# A nanobody against a butterfly GSKIP domain protein

The starting design is a 120-residue nanobody (VHH) set against a largely helical surface of a GSKIP domain-containing protein from butterflies (Papilionoidea). All structures and binding outcomes here come from computation, not measurement.

Target: MSEQVLDQNTWPKEAEAAINDIKKHVKTACISTALKNTNQCVYLNLTTLEDLNYCIEMSAAGFRVVGRKYDDTNLATIENMNYETPYALLNSISQKYRESFGGELMNKLLDLAKKTDG

Starting nanobody: QVQLQESGGGLVQAGGSLRLSCAASGSDFSFYVMGWYRQAPGKQRELVAAISEGPKAYYANSVKGRFTISRDNAANTVYLQMNSLKPEDTAVYYCNVLEGIGFDDFEQYWGQGTQVTVSS

Folding the sequences together gives this model.
């Protein structure tokens, strides 16, 4: 039984899903139009709540910072950290992301504490 | 999967202090809230305090000013410093972790509990 393999046509769809998952915890997240995707990866441009810009490579290895400017891959040859999820990457690079997401998790915990309402 | 180990409970006189600890293990934590619930006999379990990674802290009104929650992210450990203890604080205290495993996906983990008894 074969598994689906992501390719040049499907990486952008996966990238849009990842962007949708994080968008309320960043200022901007979009697929790069200047760095063309391949069968192996797609590139995202991201602005954190701190107004810091990043270029992110999304691939089967995960999510990796490849630049500190939009459409920039200068870090691709020296940056080796791949994060399994976009949340793990953001948790590493953005304190305001941690605060925003932590607030959401706290609200979920407070809602669970009201289980007598259910 | 996350495993939680509480410690620090015991018997103490009213006005005294205890410090509870909860060490979390068994998973790579990306996002979590750690906290403490308590349950006295015949009562519903209630959230006492919680702390996020960012960090933000919550305290139940009944413990504000007396209890302080803190965390050591390097040790994956949460602490509850309980001062000015009252007989009403007598309960089993449970460590709780809420781990984010995706957007809108969360797992909840519980410790086995540690008894705190405050005598008058």
């Amino acid at each position: 039984m074969s598994e689906q393999v992501l390719d040049q046509n499907t990486w952008p769809k996966e990238a849009e899903a990842a962007i949708n998952d994080i968008k309320k915890h960043v200022k901007t997240a979009c697929i790069s139009t200047a760095l063309k995707n391949t069968n192996q990866c797609v590139y995202l441009n991201l602005t954190t709540l701190e107004d810091l810009n990043y270029c992110i490579e999304m691939s089967a290895a995960g999510f990796r910072v490849v630049g500190r400017k939009y459409d920039d891959t200068n870090l691709a040859t020296i940056e080796n950290m791949n994060y399994e999820t976009p949340y793990a990457l953001l948790n590493s690079i953005s304190q305001k992301y941690r605060e925003s997401f932590g607030g959401e998790l706290m609200n979920k915990l407070l809602d669970l504490a009201k289980k007598t309402d259910g | 999967q996350v495993q939680l180990q509480e410690s620090g409970g015991g018997l103490v006189q009213a006005g005294g202090s205890l410090r509870l600890s909860c060490a979390a293990s068994g998973s790579d934590f990306s996002f979590y809230v750690m906290g403490w619930y308590r349950q006295a006999p015949g009562k519903q379990r209630e959230l006492v305090a919680a702390i996020s990674e960012g960090p933000k802290a919550y305290y139940a009104n009944s413990v504000k000013g007396r209890f302080t929650i803190s965390r050591d992210n390097a040790a994956n450990t949460v602490y509850l410093q309980m001062n000015s203890l009252k007989p009403e604080d007598t309960a089993v205290y449970y460590c709780n972790v809420l781990e984010g495993i995706g957007f809108d996906d969360f797992e909840q983990y519980w410790g086995q509990g540690t008894q705190v008894t405050v005598s008058s």

Numbering runs sequentially along each chain rather than following an antibody scheme. The nanobody's V33, Y37, L47, A50, Y58 and L98 cover a greasy helix face made of target L105, M106, L109, L110 and A113. In CDR1, F31 rests on target N91 and F101, while in CDR3, F103 reaches target D21, H25 and Y87. Swaps are always in the nanobody, and each variant is built on and compared with the best design so far.

## CDR1 and its neighboring loops

Q: What does Y32E/S52R do in CDR1 and CDR2?

A: The pair is computed to be unfavorable and is dropped. Y32 originally grazes target L105, and S52 sits against target G102. The variant has no reliable pose, so contacts cannot explain the result, though two new charges beside a nonpolar surface may be hard to accommodate.

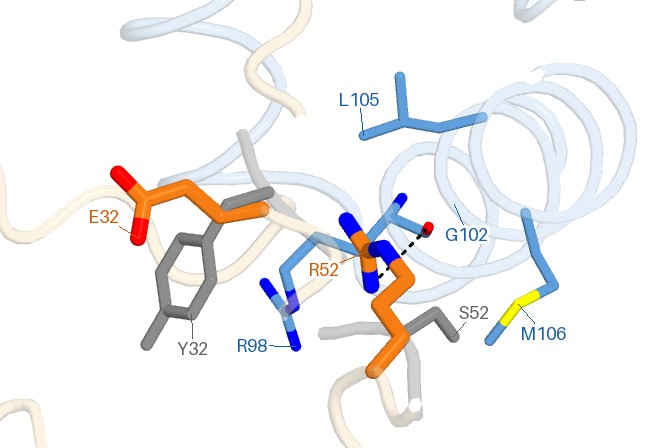
S52R and Y32E near target R98, G102, L105 and M106, with old side chains in gray, new ones in orange and target residues in blue. The close-ups each come from a single predicted structure, whose polar contacts are dashed; a bond that most other predictions lack is treated as absent in the text.

Q: How does S52Q/G54V, both in CDR2, fare?

A: This variant is predicted to be advantageous and becomes the best design so far. Glutamine keeps serine's contact with target G102 and extends to M106. Valine packs against target E99, which glycine only brushed. Nearby, nanobody Y32 settles onto target F101 and L105 as F31 leaves F101. Both swaps add contact without adding charge, so either may be helping.

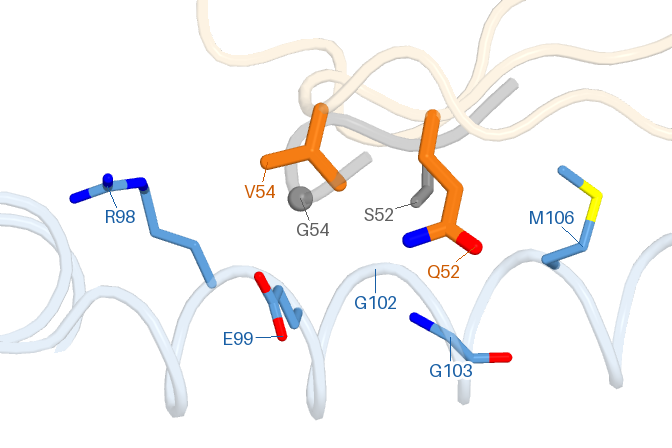
S52Q and G54V beside target R98, E99, G102, G103 and M106.

Q: What follows from F31N/E99S in CDR1 and CDR3?

A: The computed effect is neutral, and the swaps are not kept. N31 hydrogen-bonds to target N91 and lies against F101, where F31 had no steady contact. Nanobody position 99 goes from no steady contact to grazing target L105. Meanwhile Y32 loses its packing on target F101 and L105, which may cancel the gain.

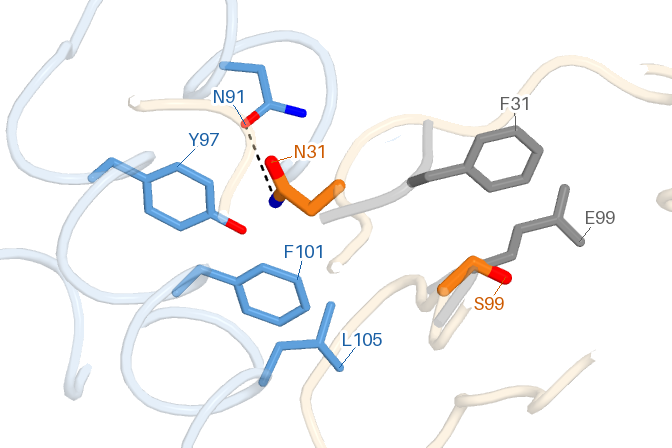
F31N and E99S near target N91, Y97, F101 and L105, with the old binder laid onto the new pose.

Q: What about Y32A in CDR1 with G102T in CDR3?

A: Y32A/G102T is predicted to be tolerated, without gain, and is set aside. Alanine gives up tyrosine's hydrogen bond to target N91 and its packing on F101 and L105. Threonine trades a backbone hydrogen bond to target Y87 for packing. Nanobody F31 now meets target Y87, N91 and F101, suggesting that the two CDR1 rings can stand in for each other.

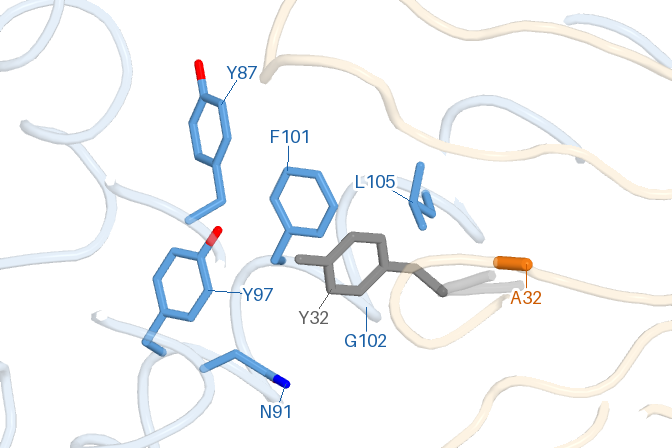
Y32A among target Y87, N91, Y97, F101, G102 and L105.

## CDR3 and the surface around target Y87

Q: How does F31N/I101E/F103M compare?

A: The trio is computed to be favorable and is carried forward. N31 again meets target F101, and Y32 again loses its packing. In CDR3, I101 and F103 only skimmed target Y87 in the preceding model. Now E101 packs on that ring and hydrogen-bonds to target T85, while the flexible M103 reaches target H25, F101 and E104. F31N brought no gain in its earlier pairing, so the CDR3 swaps are the likelier contributors.

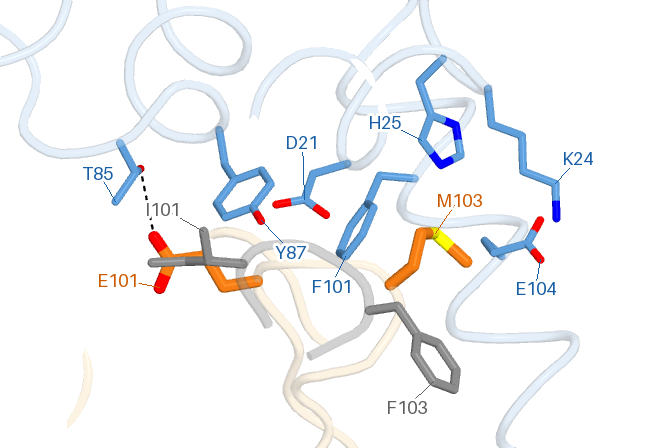
F103M and I101E with target D21, K24, H25, T85, Y87, F101 and E104.

Q: What happens with Y32N/G102R?

A: Predicted to be advantageous, this pair becomes the best design so far. Position 32 just grazes target L105 before and after. Arginine replaces a glycine that had little contact, forms a salt bridge with target D21, and both hydrogen-bonds to and packs on Y87. Nanobody M103 also gains target L105 and K108, although Y37 loses L109. A long, positive side chain suits an acid beside an aromatic ring, making arginine the plausible but unproven source of the gain.

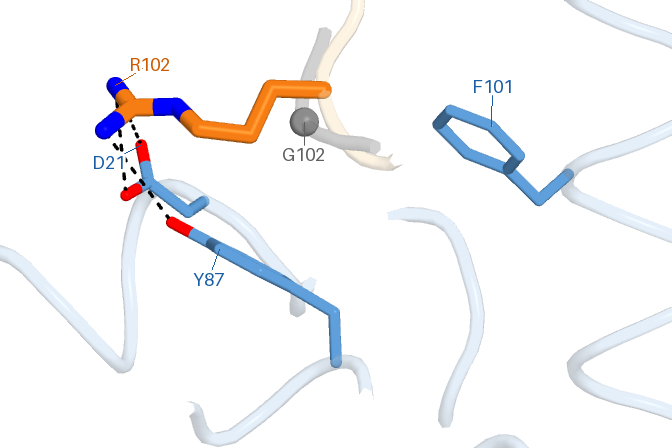
G102R beside target D21, Y87 and F101.

## The helix face and the loops around it

Q: What is the effect of S30A in CDR1 with A50Y/E53Y in CDR2?

A: Together they are predicted to be severely damaging and are dropped. Position 30 loses a faint touch on target R98, while Y53 packs on R98 more than glutamate did but carries no complementary charge. Y50 adds target L109 to alanine's contact with M106, and nanobody L98 loses target K108. The contacts do not readily explain so large a drop; tyrosine may crowd the space that alanine fits.

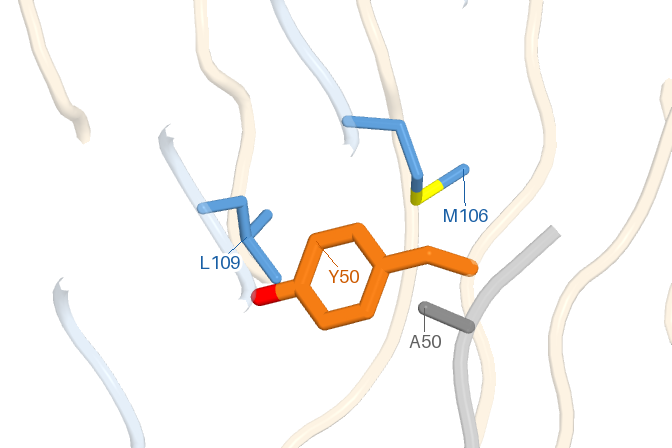
A50Y against target M106 and L109.

Q: How does G100A/F106L in CDR3 fare?

A: No real change is computed, and the pair is not kept. Alanine skims target F101 and L105 as glycine did, and leucine takes over phenylalanine's packing on target K108. Nanobody R102 loses its hydrogen bond to target Y87, at no evident net cost.

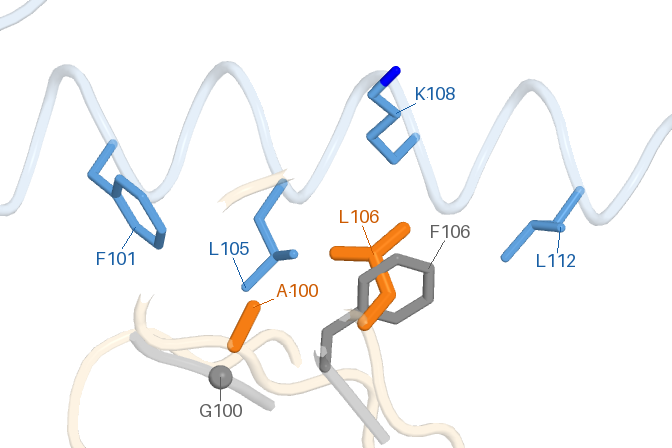
F106L and G100A near target F101, L105, K108 and L112.

Q: And F106L paired with N32S?

A: This combination is computed to be favorable and is carried forward. Serine, like asparagine, hardly reaches target L105. Nanobody L106 now packs on target L105 instead of K108, and framework Y37 regains target L109. The gain may reflect better seating on the greasy face, but F106L was neutral alongside G100A, so it cannot take sole credit.

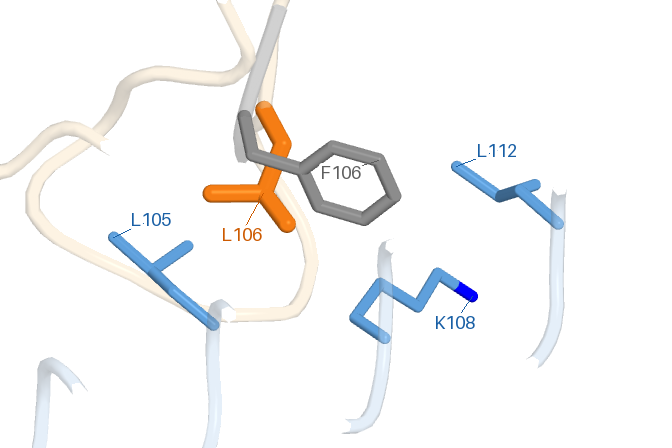
F106L with target L105, K108 and L112.

Q: What does V33L/R102T do in CDR1 and CDR3?

A: It is computed to be unfavorable and is discarded. Leucine meets the same target residues as valine: L105, M106 and L109. Threonine still packs on target Y87 but loses arginine's hydrogen bond and its salt bridge to D21, and nanobody Q52 slips off target M106. The lost polar bonds are a likely cost, and extra bulk at 33 may add to it.

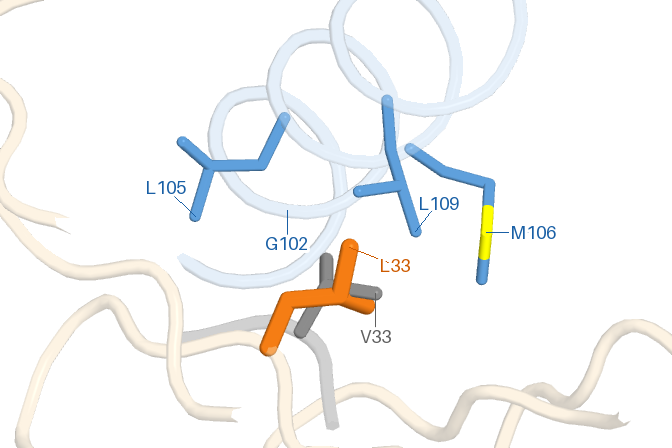
V33L facing target G102, L105, M106 and L109.

Q: What comes of N31D/Q52G/L98P, one swap in each CDR?

A: Heavy damage is predicted, and none is kept. D31 loses asparagine's contacts with target N91 and F101. G52 leaves target G102 and only grazes M106. Where L98 spanned target L105, K108, L109 and L112, proline retains just L105 and may also distort the start of CDR3. Nanobody Y37, L47 and L106 lose helix contacts too, so the loss is widespread.

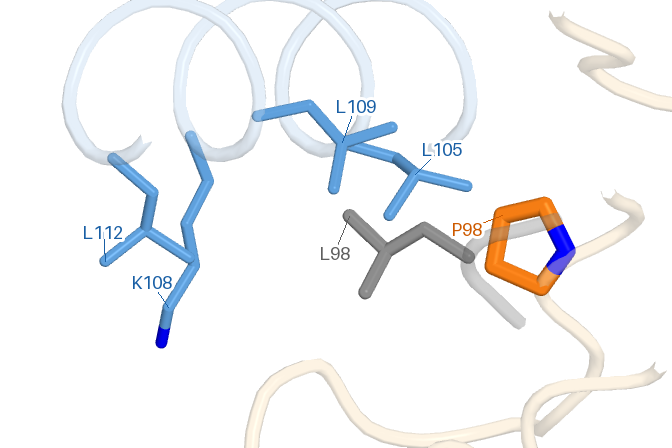
L98P beside target L105, K108, L109 and L112.

Q: How does S32N/E107G compare?

A: These swaps are predicted to be tolerated but bring no benefit, and are left behind. Position 32 still only brushes target L105, and CDR3 position 107 has no steady contact either way. Nanobody N31 gains contact with target R98, including a hydrogen bond to its backbone, perhaps offsetting Y37's loss of target L109 and R102's lost hydrogen bond to target Y87.

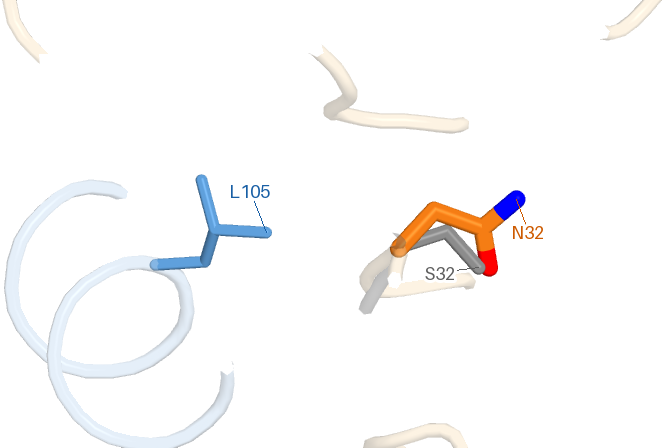
S32N next to target L105.

Q: What about E53D/Y58W in CDR2?

A: The pair is computed to be neutral and is not adopted. Tryptophan covers target M106 and L110 just as tyrosine does. The shorter aspartate gives up glutamate's salt bridge with target R98, and nanobody L98 loses target L105. The unchanged outcome suggests that this salt bridge is not essential.

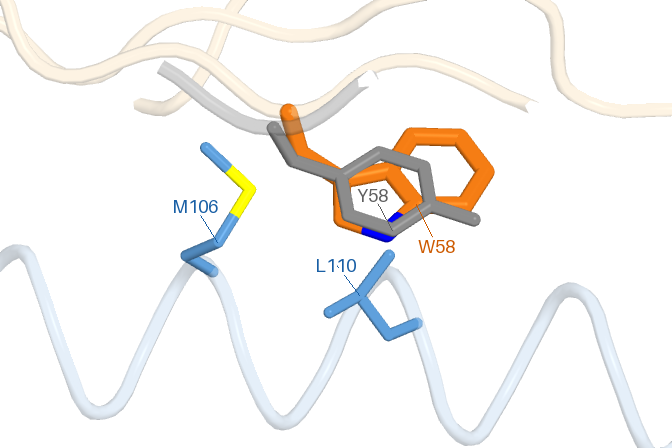
Y58W against target M106 and L110.

Q: What is the result of G100N/L106I in CDR3?

A: It is computed to be strongly unfavorable and is dropped. N100 still skims target F101 but no longer L105, while I106 keeps target L105 and adds K108. Nanobody A50 gains target L109 as Y37 loses it, and framework Q44 meets target D117. These shifts do not explain the size of the drop; the larger residue at 100 or isoleucine's branching may strain the loop.

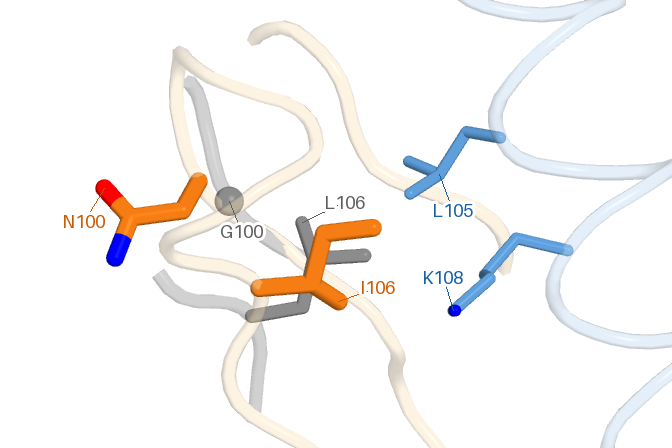
L106I and G100N near target L105 and K108.

Q: How does V33P/Y58F/G100R, across the three CDRs, fare?

A: This variant is predicted to be highly damaging and is not kept. Beforehand, V33 packs on target L105, M106 and L109, Y58 covers M106 and L110, and G100 lies near F101 and L105. No dependable pose emerges afterward. Proline may disturb the backbone, or arginine may not fit in glycine's place, but there are no contacts to tell.

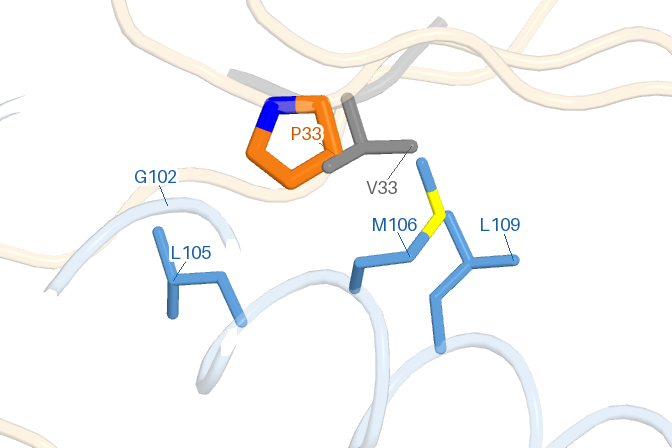
V33P with target G102, L105, M106 and L109.

Q: What does V33M/R102Y do?

A: A strongly unfavorable result is computed, and the pair is discarded. The swaps replace valine on the helix face and the arginine that engages target D21 and Y87. With no trustworthy pose, the cause is uncertain, but tyrosine cannot form the salt bridge and methionine may be too long for valine's site.

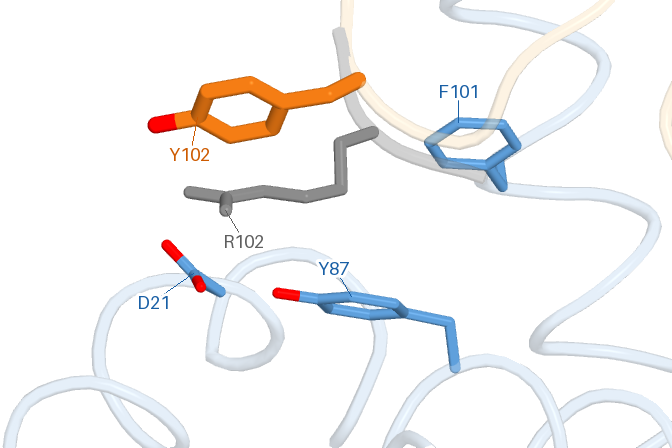
R102Y near target D21, Y87 and F101, with the variant laid onto the earlier design's pose.

## The whole interface

The best design overall carries F31N/Y32S/S52Q/G54V/I101E/G102R/F103M/F106L. It is predicted to be far more favorable than the start, with moderate confidence in its modelled interface.

Final nanobody: QVQLQESGGGLVQAGGSLRLSCAASGSDFSNSVMGWYRQAPGKQRELVAAIQEVPKAYYANSVKGRFTISRDNAANTVYLQMNSLKPEDTAVYYCNVLEGERMDDLEQYWGQGTQVTVSS

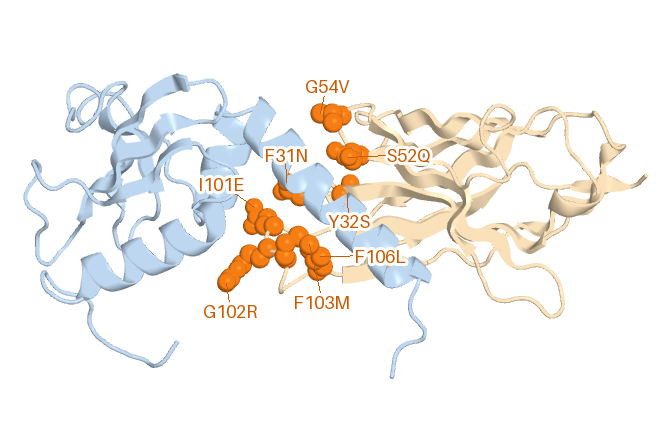
The whole final complex, with the target in pale blue, the binder in pale orange and side chains that differ from the start as orange spheres.

The predictions favor nonpolar coverage of the target helix from L105 to A113, supplied by nanobody V33, Y37, L47, A50, L98, M103 and L106, plus an aromatic at 58. They also favor arginine at nanobody position 102, engaging target D21 and Y87, with E101 against the same ring. Around this core, nanobody N31 bonds to target N91, Q52 reaches target G102 and M106, and V54 meets target E99. Positions 32 and 107 contribute little direct contact, and 53 accepts either acid.

Because swaps came in groups, the cautions are inferences. The predictions favor keeping valine at nanobody position 33, alanine at 50 and a small residue at 100, and avoiding proline at 33 or 98, arginine or glycine at 52, and loss of the arginine at 102.